Researcher: The target is a type II toxin-antitoxin system HicA family toxin from a Verrucomicrobiota bacterium.

Target sequence: MRTLPEISGNALVTCLCRHWDYHLIKQIGHHVRLETVNPRFQRLTIPVREKVTVELLMLILKSVAAHKRVEINQLLETL

Starting minibinder: METVEERFERLTRRAIRKIEQAIAVVEANGGKVDEDVDARLERMFDEVDKVMAELVRLARRNRRLRRRTRRAARYFQQLLDFLFDEVPDD

Modelled complex:
Amino acid sequence: MRTLPEISGNALVTCLCRHWDYHLIKQIGHHVRLETVNPRFQRLTIPVREKVTVELLMLILKSVAAHKRVEINQLLETL
Amino acid sequence: METVEERFERLTRRAIRKIEQAIAVVEANGGKVDEDVDARLERMFDEVDKVMAELVRLARRNRRLRRRTRRAARYFQQLLDFLFDEVPDD
């Protein structure tokens, strides 16, 4: 696995909504609820601070990749 | 002193307690997030984020914790979903 990019939480949310059919539902403080129905219902909680730690980013990307049935590299290409 | 397994358990319990405390605070305030509740929620989110990152780090160095880390993350998400549901949309 290549080194993950340093990315803001807002950039991650933008990518997921713009390219991966997630929808921003609600924000409480610096955390947002995203939802998708494609291919099935999934709900995520994403920190929208300046930077997402590598650990949290990998956890989120693995969850999205498994749900969307794509490779993590496909997600990384849209960040 | 503390084993890796004991550290994992302590961090997991701490995160769970923080989320449960935040839920209780929101419920006690009728689901309203005023300035004081907002500050409490931010501290809870910061703590949970830090714990999740540390659990991932432990699991990277200790393969036997990988399944437990995924389970913990899923449970944290369930609690956070309940918290989000307690706050009305607007």

Modeller: The structures are computed models of the complex, and all binding outcomes are predictions from them, not measurements.

Researcher: What happens with F45L and D49E, in the binder's second helix?

Modeller: The pair is predicted to be deleterious, so the starting design remains the current lead. Leu45 still touches target Ile28 and His31, though with a smaller side chain. The longer Glu49 reaches target Pro47 and Arg49 but gives up Asp49's hydrogen bond to His31. That trade may be unfavorable, though the two substitutions cannot be separated.

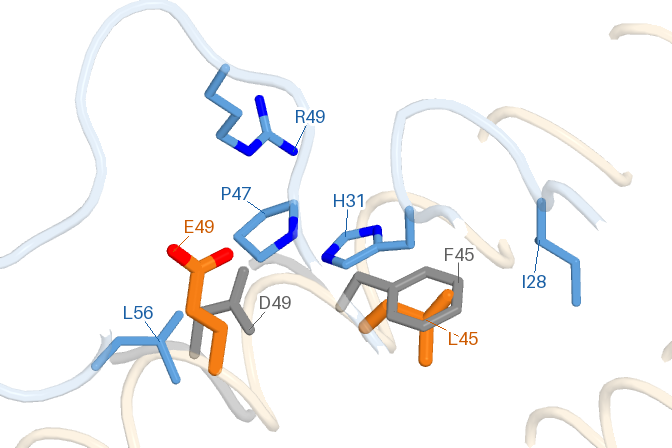
D49E and F45L near target Ile28, His31, Pro47, Arg49 and Leu56, with old side chains gray, new ones orange and target residues blue. Only one of the repeated predictions is pictured each time, with dashes for its possible hydrogen bonds; the text goes by what most predictions agree on, which may be fewer bonds.

Researcher: And E42D, in the same helix?

Modeller: This is predicted to be beneficial and becomes the current lead. Like the glutamate, Asp42 rests against target Gly29 and His30, hydrogen-bonds to His30's backbone and side chain, and pairs with Arg49. Elsewhere, binder Asp38 gains a hydrogen bond to the Gly29 backbone, and binder Asp85 a salt bridge to target Arg43. The shorter acid may let the helix sit closer to this loop.

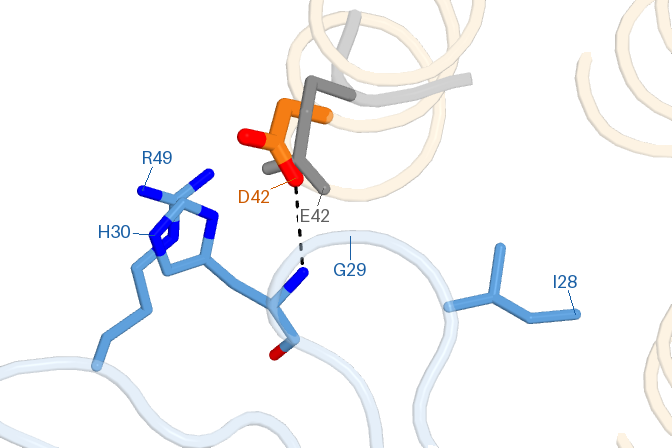
E42D with target Ile28, Gly29, His30 and Arg49.

Researcher: How about D42E with D46E, one turn along?

Modeller: The prediction is deleterious. Glu42 keeps its polar bonds but loses contact with target Gly29. Binder Asp46 forms a salt bridge with target Arg49, whereas Glu46 only grazes it. Both charges are conserved, which suggests that side-chain length matters here.

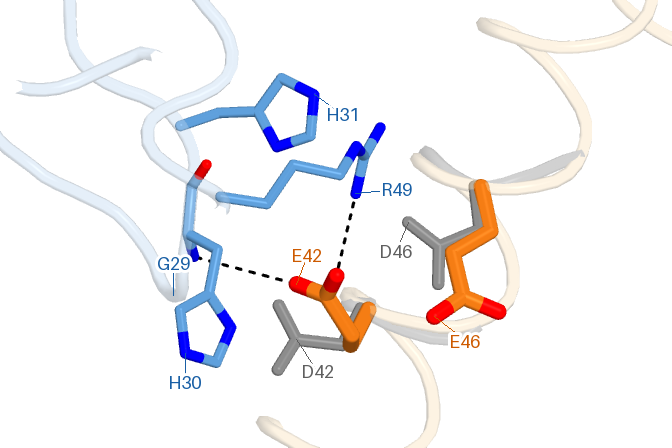
D42E and D46E with target Gly29, His30, His31 and Arg49.

Researcher: What about D36A in the second helix and A73F in the third?

Modeller: They are predicted to be beneficial, and both join the current lead. Binder position 36 has no stable target contact either way. Phe73 meets target Leu59 as the alanine does, but offers that helix much more nonpolar surface. This is a plausible source of the gain, although no variant isolates it.

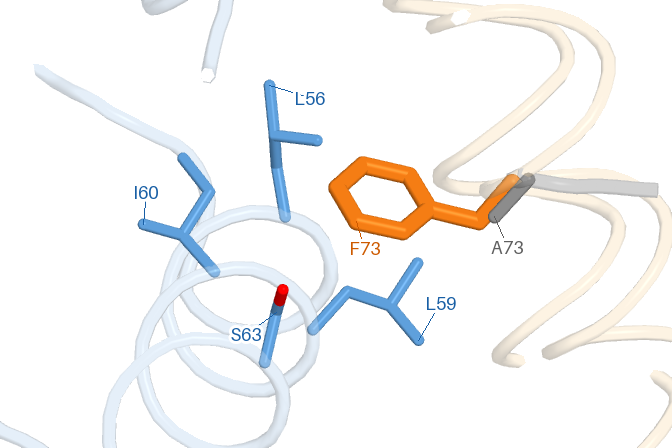
A73F with target Leu56, Leu59, Ile60 and Ser63.

Researcher: What do V4P, L80K and D81A do?

Modeller: Together they are predicted to be strongly deleterious. Lys80 still touches target Thr45, and Ala81 keeps the contacts with target Arg33 and Arg43, so lost contacts explain little. Lysine may be unwelcome near those arginines. Pro4 makes no lasting target contact but could disturb the start of the binder's first helix.

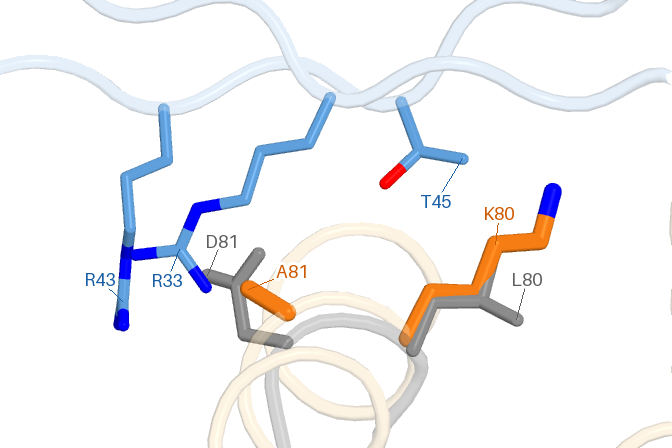
D81A and L80K with target Arg33, Arg43 and Thr45.

Researcher: Suppose the variant carries D42R and Q77G.

Modeller: That is predicted to be strongly deleterious. Arg42 stays against target Gly29 and His30 but loses the hydrogen bonds and the salt bridge, bringing positive charge near target Arg49. In the third helix, Gly77 drops the glutamine's packing on target Thr45 and its hydrogen bond to that backbone. Two separate anchors are affected at once.

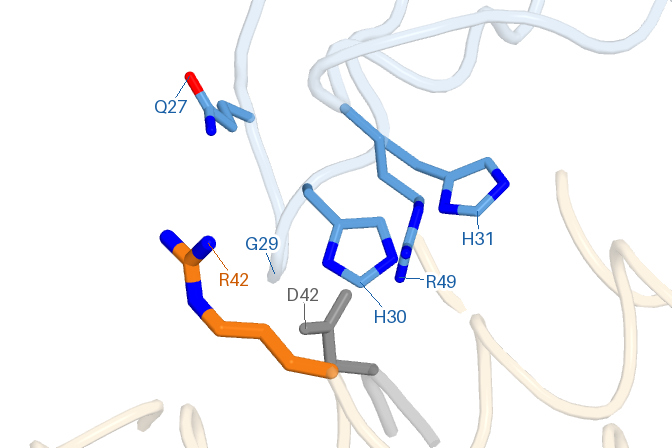
D42R with target Gln27, Gly29, His30, His31 and Arg49.

Researcher: How do D38E, L41F and V56I fare, all along the second helix?

Modeller: A strongly deleterious effect is predicted. Glu38 loses the aspartate's hydrogen bond to the target's Gly29 backbone. Phe41 still meets target Ile28, and Ile56 still meets Glu55 and Leu59, but binder Asp42 loses its salt bridge to target Arg49. Three larger side chains may shift the helix out of position.

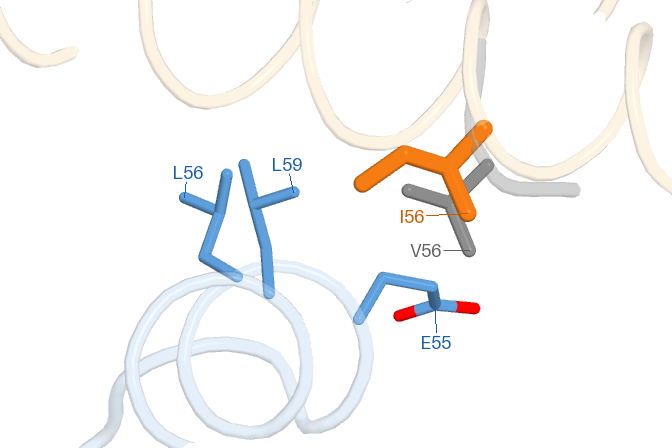
V56I with target Glu55, Leu56 and Leu59.

Researcher: And D42N with D85A?

Modeller: This pair is predicted to be strongly deleterious. Asn42 keeps the hydrogen bond to the target's His30 backbone but loses the one to its side chain and, being uncharged, the salt bridge with Arg49. In the third helix, Ala85 gives up salt bridges to target Arg33 and Arg43. Binder Asp81 picks up Arg43, apparently too little compensation on such a basic surface.

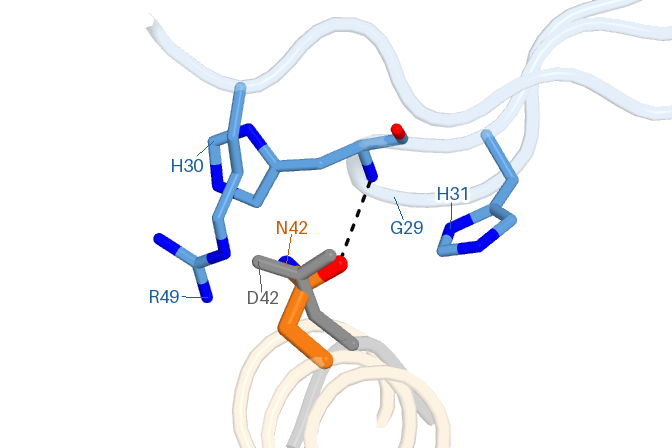
D42N with target Gly29, His30, His31 and Arg49.

Researcher: What follows from D46E, Q77G and D89S?

Modeller: The combination is predicted to be strongly deleterious. Here Glu46 does keep the salt bridge to target Arg49, so glutamate need not break it. Gly77 again lets go of target Thr45, and Ser89, in the binder's tail, loses the salt bridge to target Lys26. Those two losses are the likelier causes, and glycine also tends to destabilize helices.

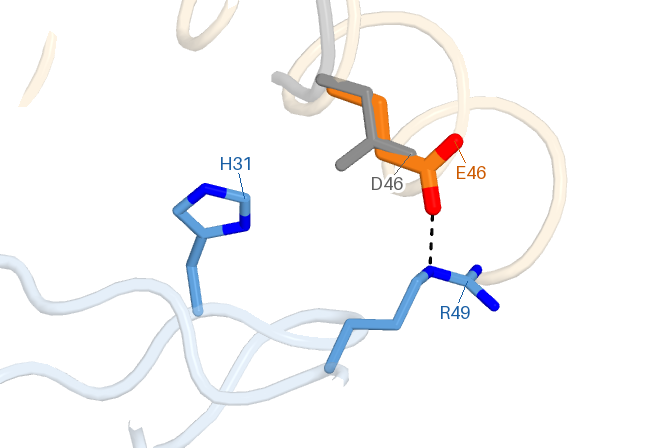
D46E with target His31 and Arg49.

Researcher: What about M44R, D46S and D81A?

Modeller: These are predicted to be deleterious. Binder position 44 has no consistent target contact before or after, and Ala81 preserves the contacts with target Arg33 and Arg43. The clearest loss is at Ser46, which only brushes target His31 and Arg49 and cannot form a salt bridge. The binder also becomes more positive overall, which may suit this site poorly.

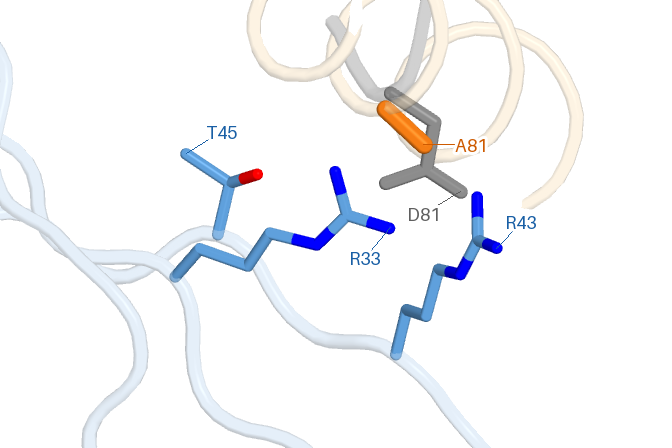
D81A with target Arg33, Arg43 and Thr45.

Researcher: And F45Y alone?

Modeller: That single substitution is predicted to be strongly deleterious. Binder Phe45 lies against target Ile28 and His31, while Tyr45 retains only His31. Nearby, binder Asp38 and Asp42 lose contacts with target Gly29, and binder Leu41 leaves Ile28. The added hydroxyl seems not to fit, unsettling the neighbors along this loop.

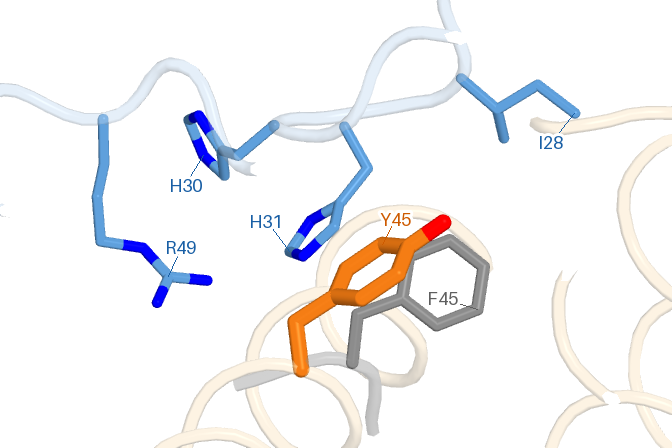
F45Y with target Ile28, His30, His31 and Arg49.

Researcher: How do D81P and F84L behave in the third helix?

Modeller: They are predicted to be strongly deleterious. Binder Phe84 spreads over the target's sheet, touching Lys26, Gln27, Ile28, His31, Val32, Arg33 and Thr45. Leu84 reaches only Lys26 and Arg33, and loses the backbone hydrogen bond to Lys26. Pro81 loses the backbone hydrogen bond to Arg33 and may kink the helix. Either could account for the result.

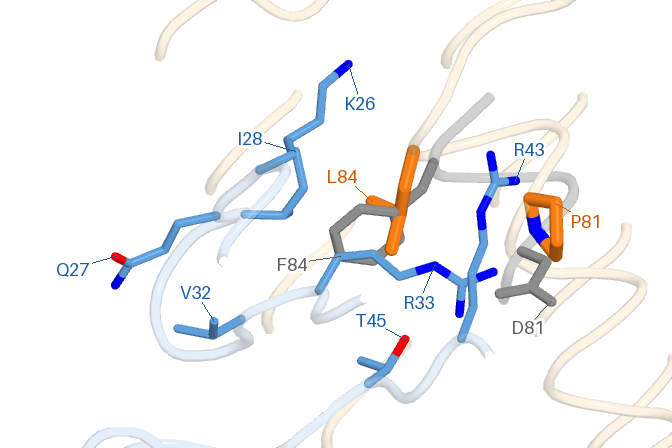
F84L and D81P with target Lys26, Gln27, Ile28, Val32, Arg33, Arg43 and Thr45.

Researcher: What is the effect of M52G, D81A and L83A?

Modeller: The trio is predicted to be beneficial and is carried into the current lead. Gly52, in the second helix, nearly loses the methionine's contact with target Leu59, and Ala83 gives up a marginal one with target Ile28. Ala81 keeps its hydrogen bond to target Arg33, which uses the binder's backbone. Meanwhile binder Asp38 gains packing on Ile28, and Asp42 a hydrogen bond to target His31. Less bulk may let the helices settle, but no single substitution can be credited.

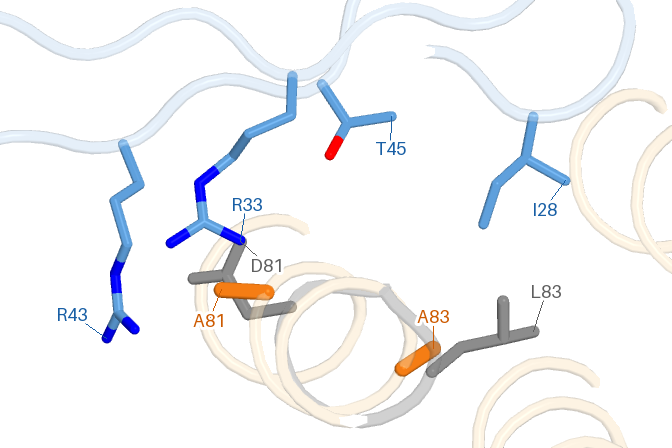
D81A and L83A with target Ile28, Arg33, Arg43 and Thr45.

Researcher: And D38E with D42I?

Modeller: The prediction is strongly deleterious. No reliable bound arrangement emerges, so the new contacts are unknown. In the current lead, these two aspartates hold the target's stretch from Ile28 to His31. Isoleucine's side chain cannot replace Asp42's hydrogen bonds or salt bridge, and Glu38 may be too long.

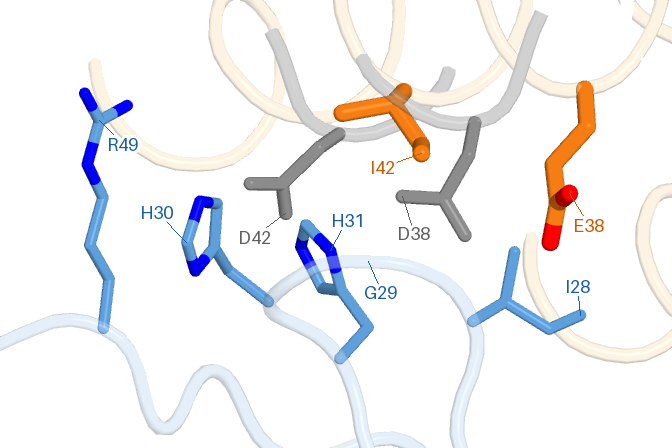
D42I and D38E with target Ile28, Gly29, His30, His31 and Arg49.

Researcher: What about D38K, D42E and F84Y?

Modeller: This variant is predicted to be strongly deleterious, and its placement on the target is too uncertain to interpret. It reverses the charge beside target Gly29, lengthens the acid at His30 and adds a hydroxyl to the closely surrounded binder Phe84. Any of these could contribute.

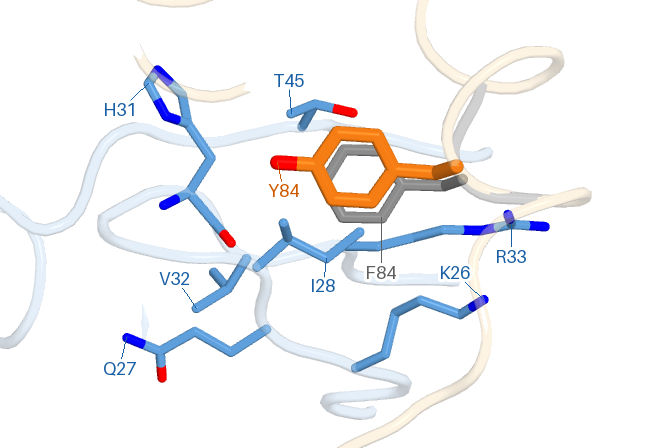
F84Y with target Lys26, Gln27, Ile28, His31, Val32, Arg33 and Thr45.

Researcher: And D42E, L80E and V87L?

Modeller: These too are predicted to be strongly deleterious, with no trustworthy model of the complex. Glu80 puts a charge where leucine covers target Thr45, and Leu87 enlarges a tail residue that contacts target Lys26 and Ile28. Earlier designs with Glu42 have a defined interface, so it may not be the sole cause.

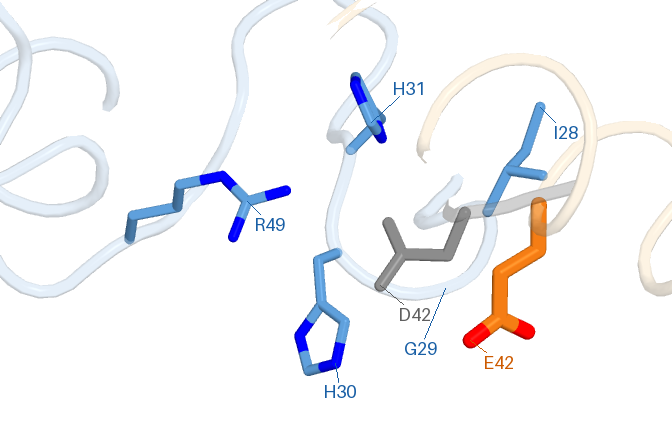
D42E with target Ile28, Gly29, His30, His31 and Arg49.

Researcher: Which design is best overall?

Modeller: The current lead, carrying D36A, E42D, M52G, A73F, D81A and L83A. It is predicted to be far better than the start, with a confidently modelled interface.

Final sequence: METVEERFERLTRRAIRKIEQAIAVVEANGGKVDEAVDARLDRMFDEVDKVGAELVRLARRNRRLRRRTRRAFRYFQQLLAFAFDEVPDD

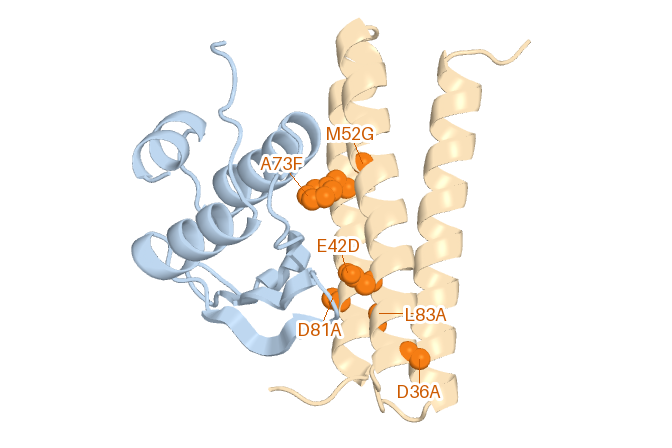
The final complex, with the target pale blue, the binder pale orange and side chains that differ from the start as orange spheres.

Researcher: What does this target want from a binder?

Modeller: The predictions favor acids facing its basic and polar groups. Binder Asp42 is central, engaging target His30, His31 and Arg49, and it outperforms glutamate. Binder Asp38 bonds to the target's Gly29 backbone and Asp49 to His31, while binder Asp46, Asp85 and Asp89 pair with target Arg49, Arg33 and Arg43, and Lys26, respectively.

They also favor phenylalanine at binder positions 45 and 84, against target Ile28 and His31, and at 73, which in the final model touches target Leu59, Ile60 and Ser63. Binder Gln77 and Leu80 cover target Thr45, and binder Arg57 and Arg60 pair with target Glu55. Small residues are accommodated at 52, 81 and 83.

The clearest things to avoid are tyrosine at 45 and replacing Asp42. On the weaker evidence of combined substitutions, the predictions also disfavor lengthening or removing the other interface acids, charging position 80, altering Phe84, and putting glycine at 77 or proline at 81.